# Side-chain changes in a minibinder against a cyanobacterial HIT domain protein

The surface covered by the binder centred on a helix of the target, a HIT domain-containing protein from Cyanobacteriota. Hydrophobic and basic side chains lined this helix, and the binder's C-terminal tail reached a neighbouring patch of strands and loops. All structures were models, and all effects on binding were predicted from them rather than measured.

Target sequence: MAFIGGNESVLVSGCLACNVLAGKVKAPGGTIYEDDYWIVEHSLVPVLLSGYLIIKLKRHCENLADLTPQEAIALGPIIRKTCLALSRVMKPAKIHVCSWGEQVQHIHFHVIPRAWDMPVGNLQLLIYLRFKKLANQLSFGKWISAEAAAAVAAKVRHEIEHL

Starting binder, 66 residues: MEFLDHFSMEELYEWYVSPAGRERFARKAARLILKRDGEPVTDEAIERVADEVVPIIERVPLSDDY

The two are predicted to dock like this:
């Protein structure tokens, strides 16, 4: 990785999001949608939940306060398109869009389709998802296959293309 | 064999918020592992397996960042 100066795409090798942008790590089904500033992809293998999407900034930037005006303007439309397409494909009870960024500091949003049988509430869904991840790591559950996740990604891509 | 079915939301929350909750989780998970593997569920076996589970628990971050 090399710094090029200014706000151009400077990729950081210690950043998982940058490694995906650089093609070093591949999301199931590839790019779902992108504009000049943002990209939508399925969450990475091992896949915890089908239709768990990531919207991430194409520039390595760690704080939302540091978004350019153009990046900020582009955010609303891509969130809306993503949620609309995901709703049509997954028919969830609700879609949560969350920004955290404590481990992967690179600006990104989690787009989480809460199915009807999943916990409702502030932290309950997050705790459930973390337990599901732990259970899978202990071999009590099974990860979603990369193929199944890629199929969902392709359906979401199709829906976005026909908005 | 559904691991999550053995835990209430309250137990999961206690795991999330406290070291004592994580210890209780590790011991309950150990019991389930022993049963899955067809091994005797004794206090010594539970303690041994729980000690193997704790490092796995500690590697799962409290916030899911990707």
């Amino acid at each position: 990785m090399a710094f090029i100066g200014g706000n151009e795409s400077v990729l950081v090798s210690g950043c998982l999001a940058c490694n995906v942008l650089a093609g070093k790590v591949k999301a199931p089904g590839g790019t779902i949608y992108e504009d000049d500033y943002w990209i939508v992809e399925h969450s990475l293998v091992p896949v915890l939940l089908s239709g768990y999407l990531i919207i991430k900034l194409k520039r390595h930037c760690e704080n939302l306060a540091d978004l350019t005006p153009q990046e900020a303007i582009a955010l609303g439309p891509i969130i809306r398109k993503t949620c609309l397409a995901l709703s049509r494909v997954m028919k969830p009870a609700k879609i949560h869009v969350c920004s955290w960024g404590e481990q992967v500091q690179h600006i990104h949003f989690h787009v989480i389709p809460r199915a009807w049988d999943m916990p409702v509430g502030n932290l309950q869904l997050l705790i459930y998802l973390r337990f599901k991840k732990l259970a899978n790591q202990l071999s009590f559950g099974k990860w979603i296959s990369a193929e199944a996740a890629a199929a969902v990604a392709a359906k979401v891509r199709h829906e976005i293309e026909h908005l | 064999m559904e691991f999550l079915d053995h835990f209430s939301m309250e137990e999961l929350y206690e795991w999330y918020v406290s070291p004592a909750g994580r210890e209780r989780f590790a011991r309950k998970a150990a019991r389930l592992i022993l049963k899955r593997d067809g091994e005797p569920v004794t206090d010594e076996a539970i303690e041994r397996v729980a000690d193997e589970v704790v490092p796995i628990i500690e590697r799962v971050p409290l916030s899911d960042d990707y």

Each mutant was made from, and compared with, the best binder so far, called the incumbent.

## Tyr13Met

The sequence containing Tyr13Met was predicted to bind more tightly and became the incumbent. In the binder's first helix, Tyr13 had rested against target Ile127, whereas methionine only grazed Ile127 and Gln124. Binder Tyr16 gained contact with target Phe131 and a hydrogen bond to Arg130, although binder Trp15 lost contacts. The flexible methionine may have helped by letting its neighbours settle differently.

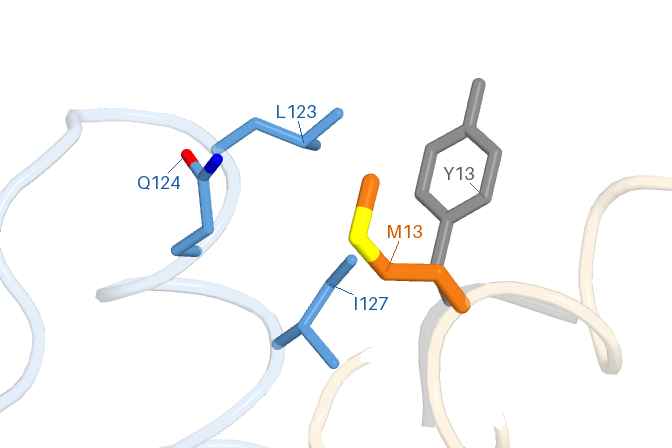
Tyr13Met near target Leu123, Gln124 and Ile127, with the old side chain gray, the new one orange and target residues blue. Dashes in these pictures mark polar contacts in a single prediction; the description keeps to bonds found in a majority of the models.

## Ile33Gln/Ile56Leu

Predicted binding after Ile33Gln/Ile56Leu was reduced, and the incumbent stayed. Both isoleucines, in the binder's second and third helices, had touched target Leu138. Gln33 retained only target Phe140, and Leu56 merely brushed Leu134, Gln137 and Leu138. Poorer burial of Leu138 was a plausible cause, but neither change was tested alone.

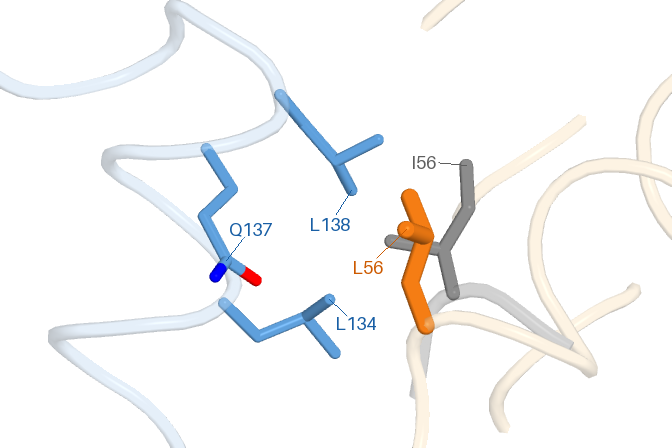
Ile56Leu beside target Leu134, Gln137 and Leu138.

## Glu2His/Asp64Trp

The computed binding verdict on Glu2His/Asp64Trp was unfavourable. Binder position 2 had no stable target contact with either residue. In the tail, Asp64 had formed a salt bridge with target Lys133. Tryptophan gave this up, lay against a patch including target Trp100, Leu126 and Leu129, and hydrogen-bonded to Tyr52 and His110. The broader contact did not make the pair an improvement.

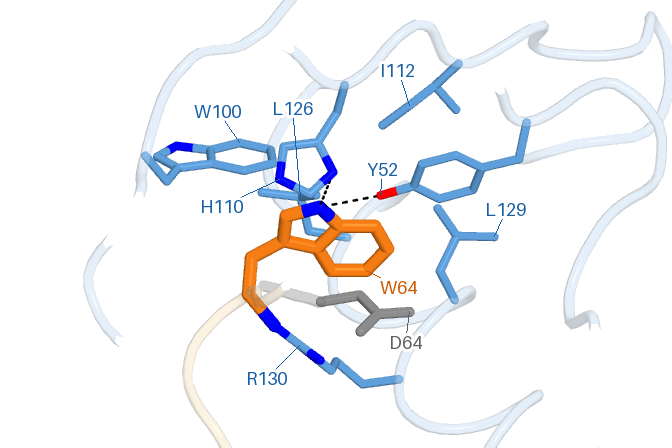
Asp64Trp among target Tyr52, Trp100, His110, Leu126, Leu129 and Arg130.

## Ile57Tyr/Glu58Tyr

The mutant carrying Ile57Tyr/Glu58Tyr was predicted to bind more loosely. In the binder's third helix, Ile57 had leaned on target Leu134 and made a backbone hydrogen bond to Arg130, while Tyr57 scarcely reached Leu134. Tyr58 lost the glutamate's marginal contact with Arg130. Neither ring appeared to find a useful surface.

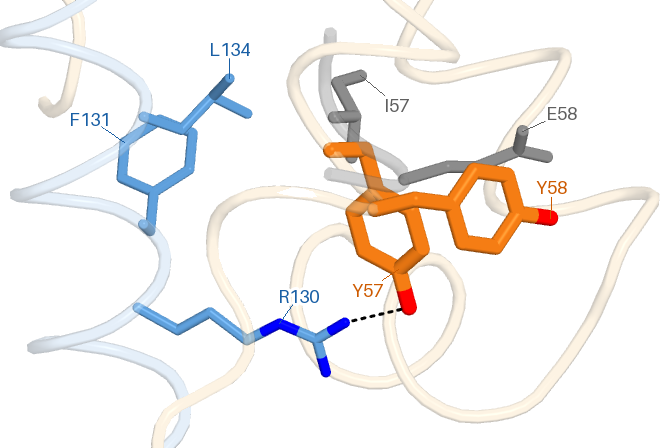
Ile57Tyr/Glu58Tyr with target Arg130, Phe131 and Leu134.

## Leu62Ile/Asp65Glu

Modelled binding fell after Leu62Ile/Asp65Glu. Leu62, at the end of the binder's third helix, had covered target Leu126, Ile127 and Arg130, of which isoleucine kept only Arg130. Asp65 had hydrogen-bonded to the backbone of target Gln103 and Val104, whereas the longer glutamate only skimmed His108 and His110. Both changes preserved chemical character, suggesting that shape and reach mattered here.

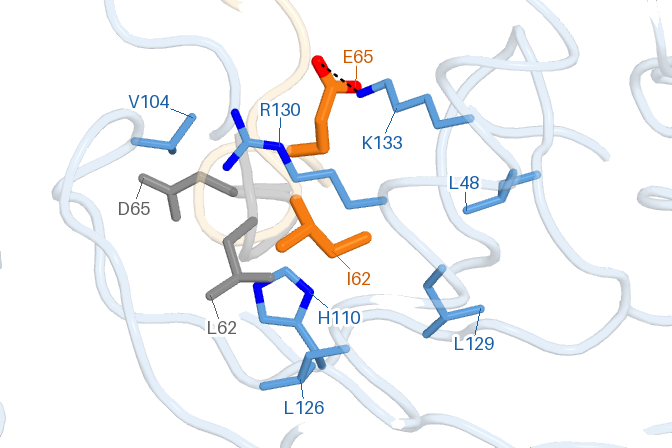
Leu62Ile/Asp65Glu near target Val104, His110, Leu126, Arg130 and Lys133.

## Glu2His

For Glu2His alone, the predicted verdict was weaker binding. Neither side chain engaged the target steadily from the binder's N-terminal loop, so the contacts did not explain the result. It did mean that the earlier Glu2His/Asp64Trp loss could not be assigned to the tryptophan.

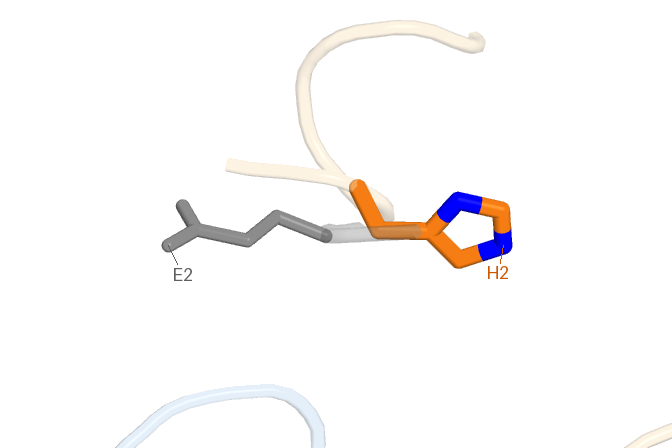
Glu2His, with no target residue close enough to be drawn.

## Leu62Tyr/Asp65Tyr

The sequence with Leu62Tyr/Asp65Tyr was expected to bind less tightly. Binder Tyr62 met target Gln103 instead of Leu126, Ile127 and Arg130. Tyr65 gave up the aspartate's hydrogen bonds to the target loop and made only glancing contact with Ile54 and His110. The bulky rings probably fitted poorly where the smaller residues had sat.

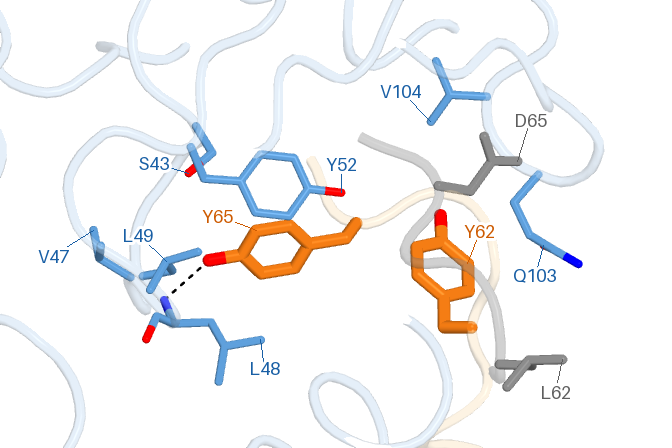
Leu62Tyr/Asp65Tyr near target Leu48, Tyr52, Gln103 and Val104.

## Glu58Tyr/Leu62Trp

Binding after Glu58Tyr/Leu62Trp was predicted to decline. Binder Tyr58 again found no lasting partner, and Trp62 kept target Leu126 but lost Ile127 and Arg130. Every replacement of Leu62 had thus touched less of the target helix, though each came with another change.

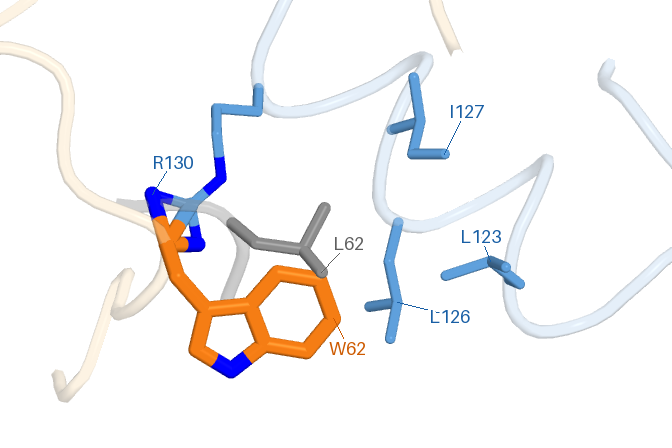
Leu62Trp beside target Leu123, Leu126, Ile127 and Arg130.

## Ile33Gln/Pro61Leu

The computed verdict on Ile33Gln/Pro61Leu was a large improvement, and this mutant became the incumbent, retaining Met13. In the binder's third helix, Pro61 had only grazed target Gln103 and Arg130. Leucine nestled against Arg130, Phe131 and Leu134, and binder Ser63 gained a backbone hydrogen bond to Arg130. Gln33, by contrast, lost the isoleucine's contact with target Leu138 and hardly reached Phe140.

Leucine can bury exposed hydrophobic surface and, unlike proline, has a backbone NH to support a helix. It was therefore the likelier source of the gain, although the pair did not establish this.

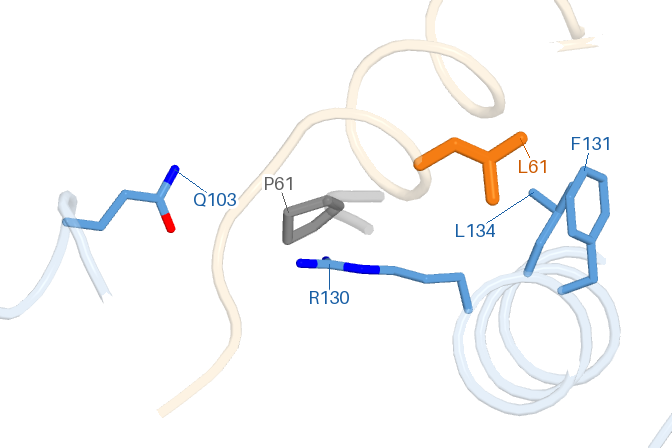
Pro61Leu with target Gln103, Arg130, Phe131 and Leu134.

## Val60Ala/Leu61Phe

The sequence containing Val60Ala/Leu61Phe was predicted to bind far more loosely. Binder Val60 had contacted target Lys133, Leu134 and Gln137, while alanine kept Leu134 and made a backbone hydrogen bond to Arg130. Phe61 touched the same residues as leucine, and the tail gained hydrogen bonds. Lost valine packing, an awkward fit of the rigid ring, or both could have been responsible.

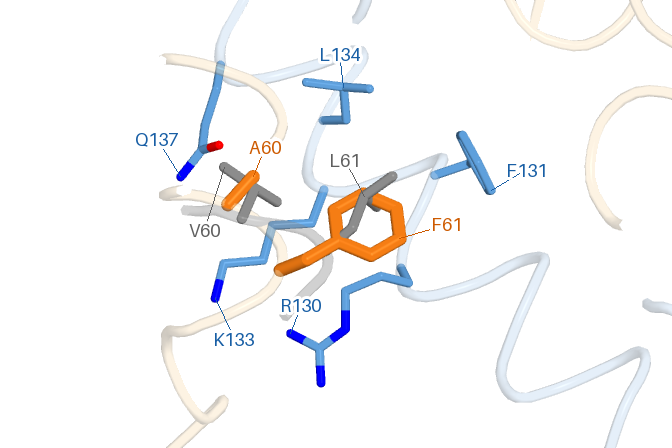
Val60Ala/Leu61Phe against target Arg130, Phe131, Lys133, Leu134 and Gln137.

## Leu61Ala

Predicted binding after Leu61Ala dropped sharply. Alanine lost the leucine's contacts with target Phe131 and Leu134 and only just reached Arg130. This single change isolated binder position 61. Because alanine also suits a helix, the result suggested that filling the hydrophobic site mattered, beyond simply removing proline.

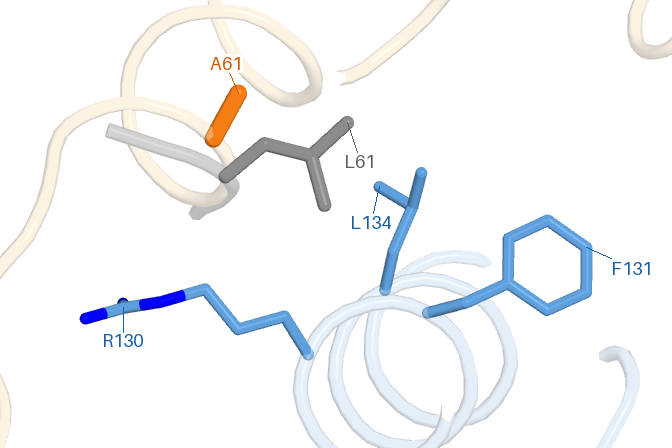
Leu61Ala facing target Arg130, Phe131 and Leu134.

## Leu12Phe

The modelled verdict on Leu12Phe was much weaker binding. In the binder's first helix, both side chains lay against target Ile127 and Phe131. Elsewhere, however, binder Tyr16 lost contact with target Phe131, Val60 with Gln137, and Leu61 with Arg130. The larger ring may have crowded a site that leucine already filled, displacing other parts of the interface.

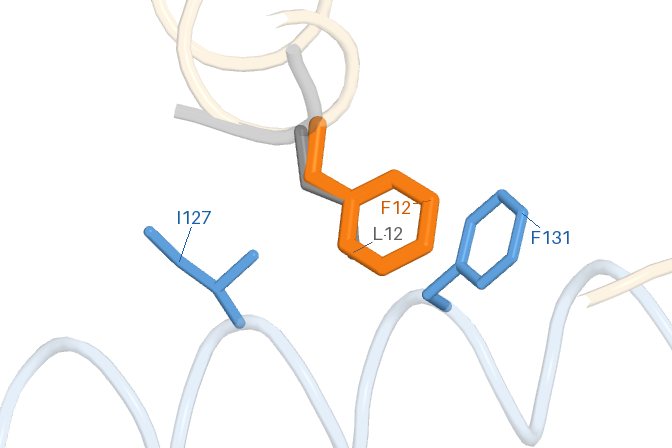
Leu12Phe against target Ile127 and Phe131.

## Arg36Trp/Tyr66Ser

The mutant bearing Arg36Trp/Tyr66Ser was predicted to bind much less tightly. Arg36, in the binder's second helix, had hydrogen-bonded to the backbone of target Leu138 and Ser139, where carbonyls at a helix end typically welcome a positive donor. Tryptophan kept only the contact with Phe140.

The binder's terminal Tyr66 had sat among target Leu16, Ala17, Leu44, Ile54, Val104 and His108 and hydrogen-bonded to Lys56. The small serine touched only Gln103 and Val104. Either loss could have been costly, and their shares were not resolved.

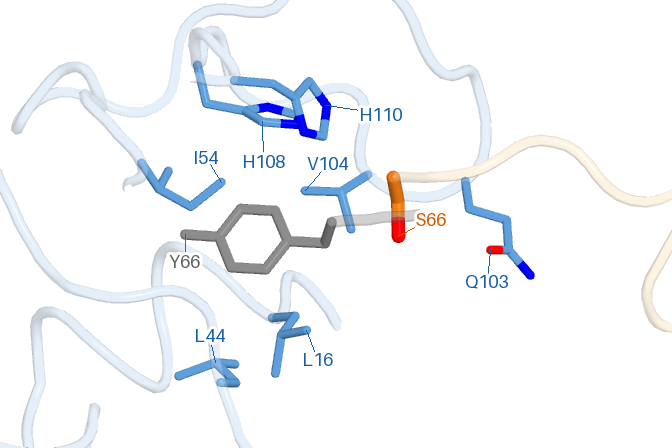
Tyr66Ser among target Leu16, Leu44, Ile54, Gln103, Val104 and His108.

## Leu4Ile/Ser63Lys

Computed binding was reduced after Leu4Ile/Ser63Lys. In the binder's N-terminal loop, Ile4 kept the leucine's contacts with target Tyr128 and Phe131 but lost Lys132. In the tail, Lys63 preserved the backbone hydrogen bond to target Arg130 and added contact with Gln103, while binder Asp64 lost target Glu102. Shorter reach at position 4, or added positive charge near Arg130, may have contributed.

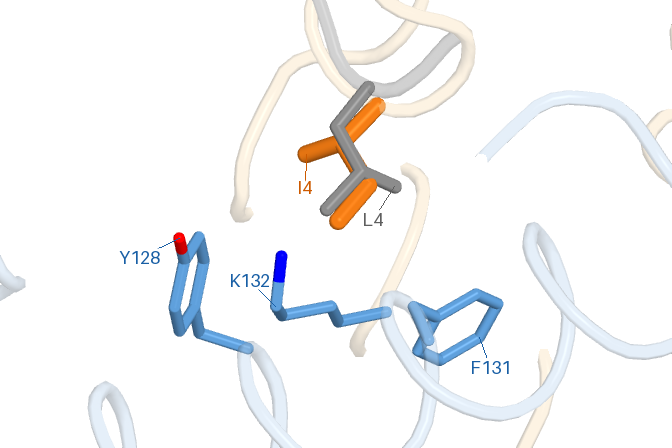
Leu4Ile beside target Tyr128, Phe131 and Lys132.

## Gln33Leu/Ile57Gly

The predicted verdict on Gln33Leu/Ile57Gly was a decline in binding. Binder Leu33 restored packing against target Phe140, but Gly57 left Leu134 almost untouched, and binder Met9 and Leu12 lost target Ile127. Glycine removes a hydrophobic side chain and tends to destabilize helices, which may have outweighed any benefit from leucine.

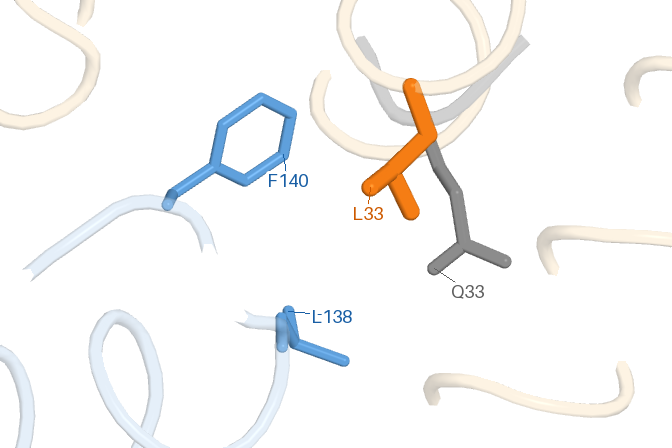
Gln33Leu near target Leu138 and Phe140.

## Phe25Lys/Ile56Val

The sequence containing Phe25Lys/Ile56Val was expected to bind far more loosely. From the binder's second helix, Phe25 had covered target Phe131 and Leu134, whereas lysine made no persistent contact. Val56 retained the isoleucine's contact with target Leu138 and added Gln137. Replacing a ring with a charge beside a hydrophobic patch was the more plausible cause, although it was not isolated.

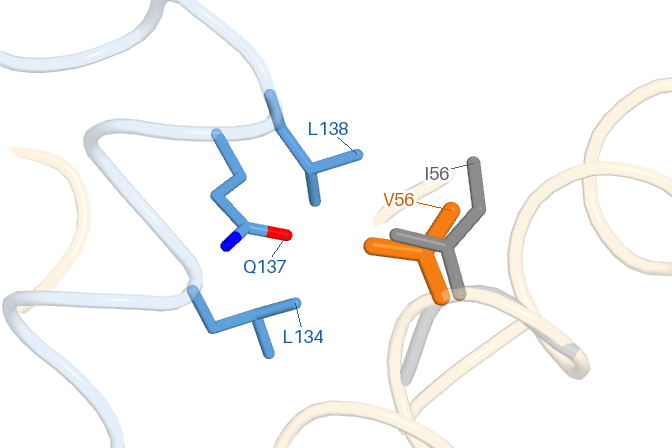
Ile56Val beside target Leu134, Gln137 and Leu138.

## The final design and the target's preferences

The best design overall carried Tyr13Met/Ile33Gln/Pro61Leu. It was predicted to bind far better than the starting binder, and its interface was modelled with confidence.

Final binder: MEFLDHFSMEELMEWYVSPAGRERFARKAARLQLKRDGEPVTDEAIERVADEVVPIIERVLLSDDY

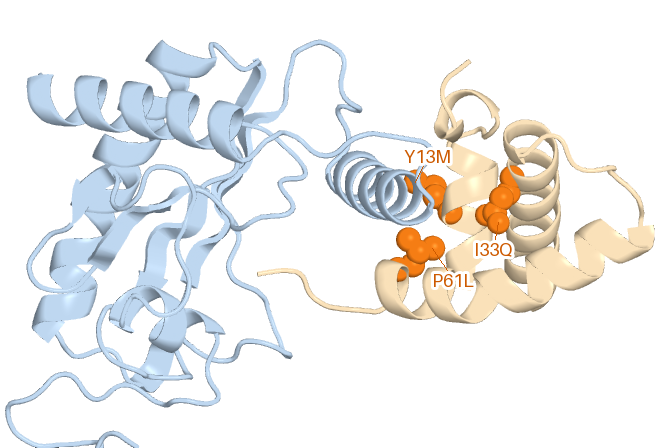
The final complex, with the target pale blue, the binder pale orange and side chains that differ from the start as orange spheres.

The predictions favoured a closely fitted hydrophobic cover over target Ile127, Phe131, Leu134 and Leu138. Single changes supported leucine over alanine at binder position 61, leucine over phenylalanine at 12, and methionine over tyrosine at 13. Paired changes suggested, less directly, keeping aromatic Phe25 and aliphatic Leu4, Ile56, Ile57, Val60 and Leu62.

At the edges, the preferred binder had a hydrogen-bond donor, Arg36, at the end of the target helix, and an aromatic residue with a hydroxyl, Tyr66, in the pocket beside target Ile54 and Lys56. Its short acidic residues also found partners: Asp64 bonded to the backbone of target Glu102 and Gln103, and Asp65 formed salt bridges with Arg130 and Lys133.

The predictions argued against shrinking the central hydrophobic side chains, replacing them with charged ones, or adding larger rings where an aliphatic residue already fitted.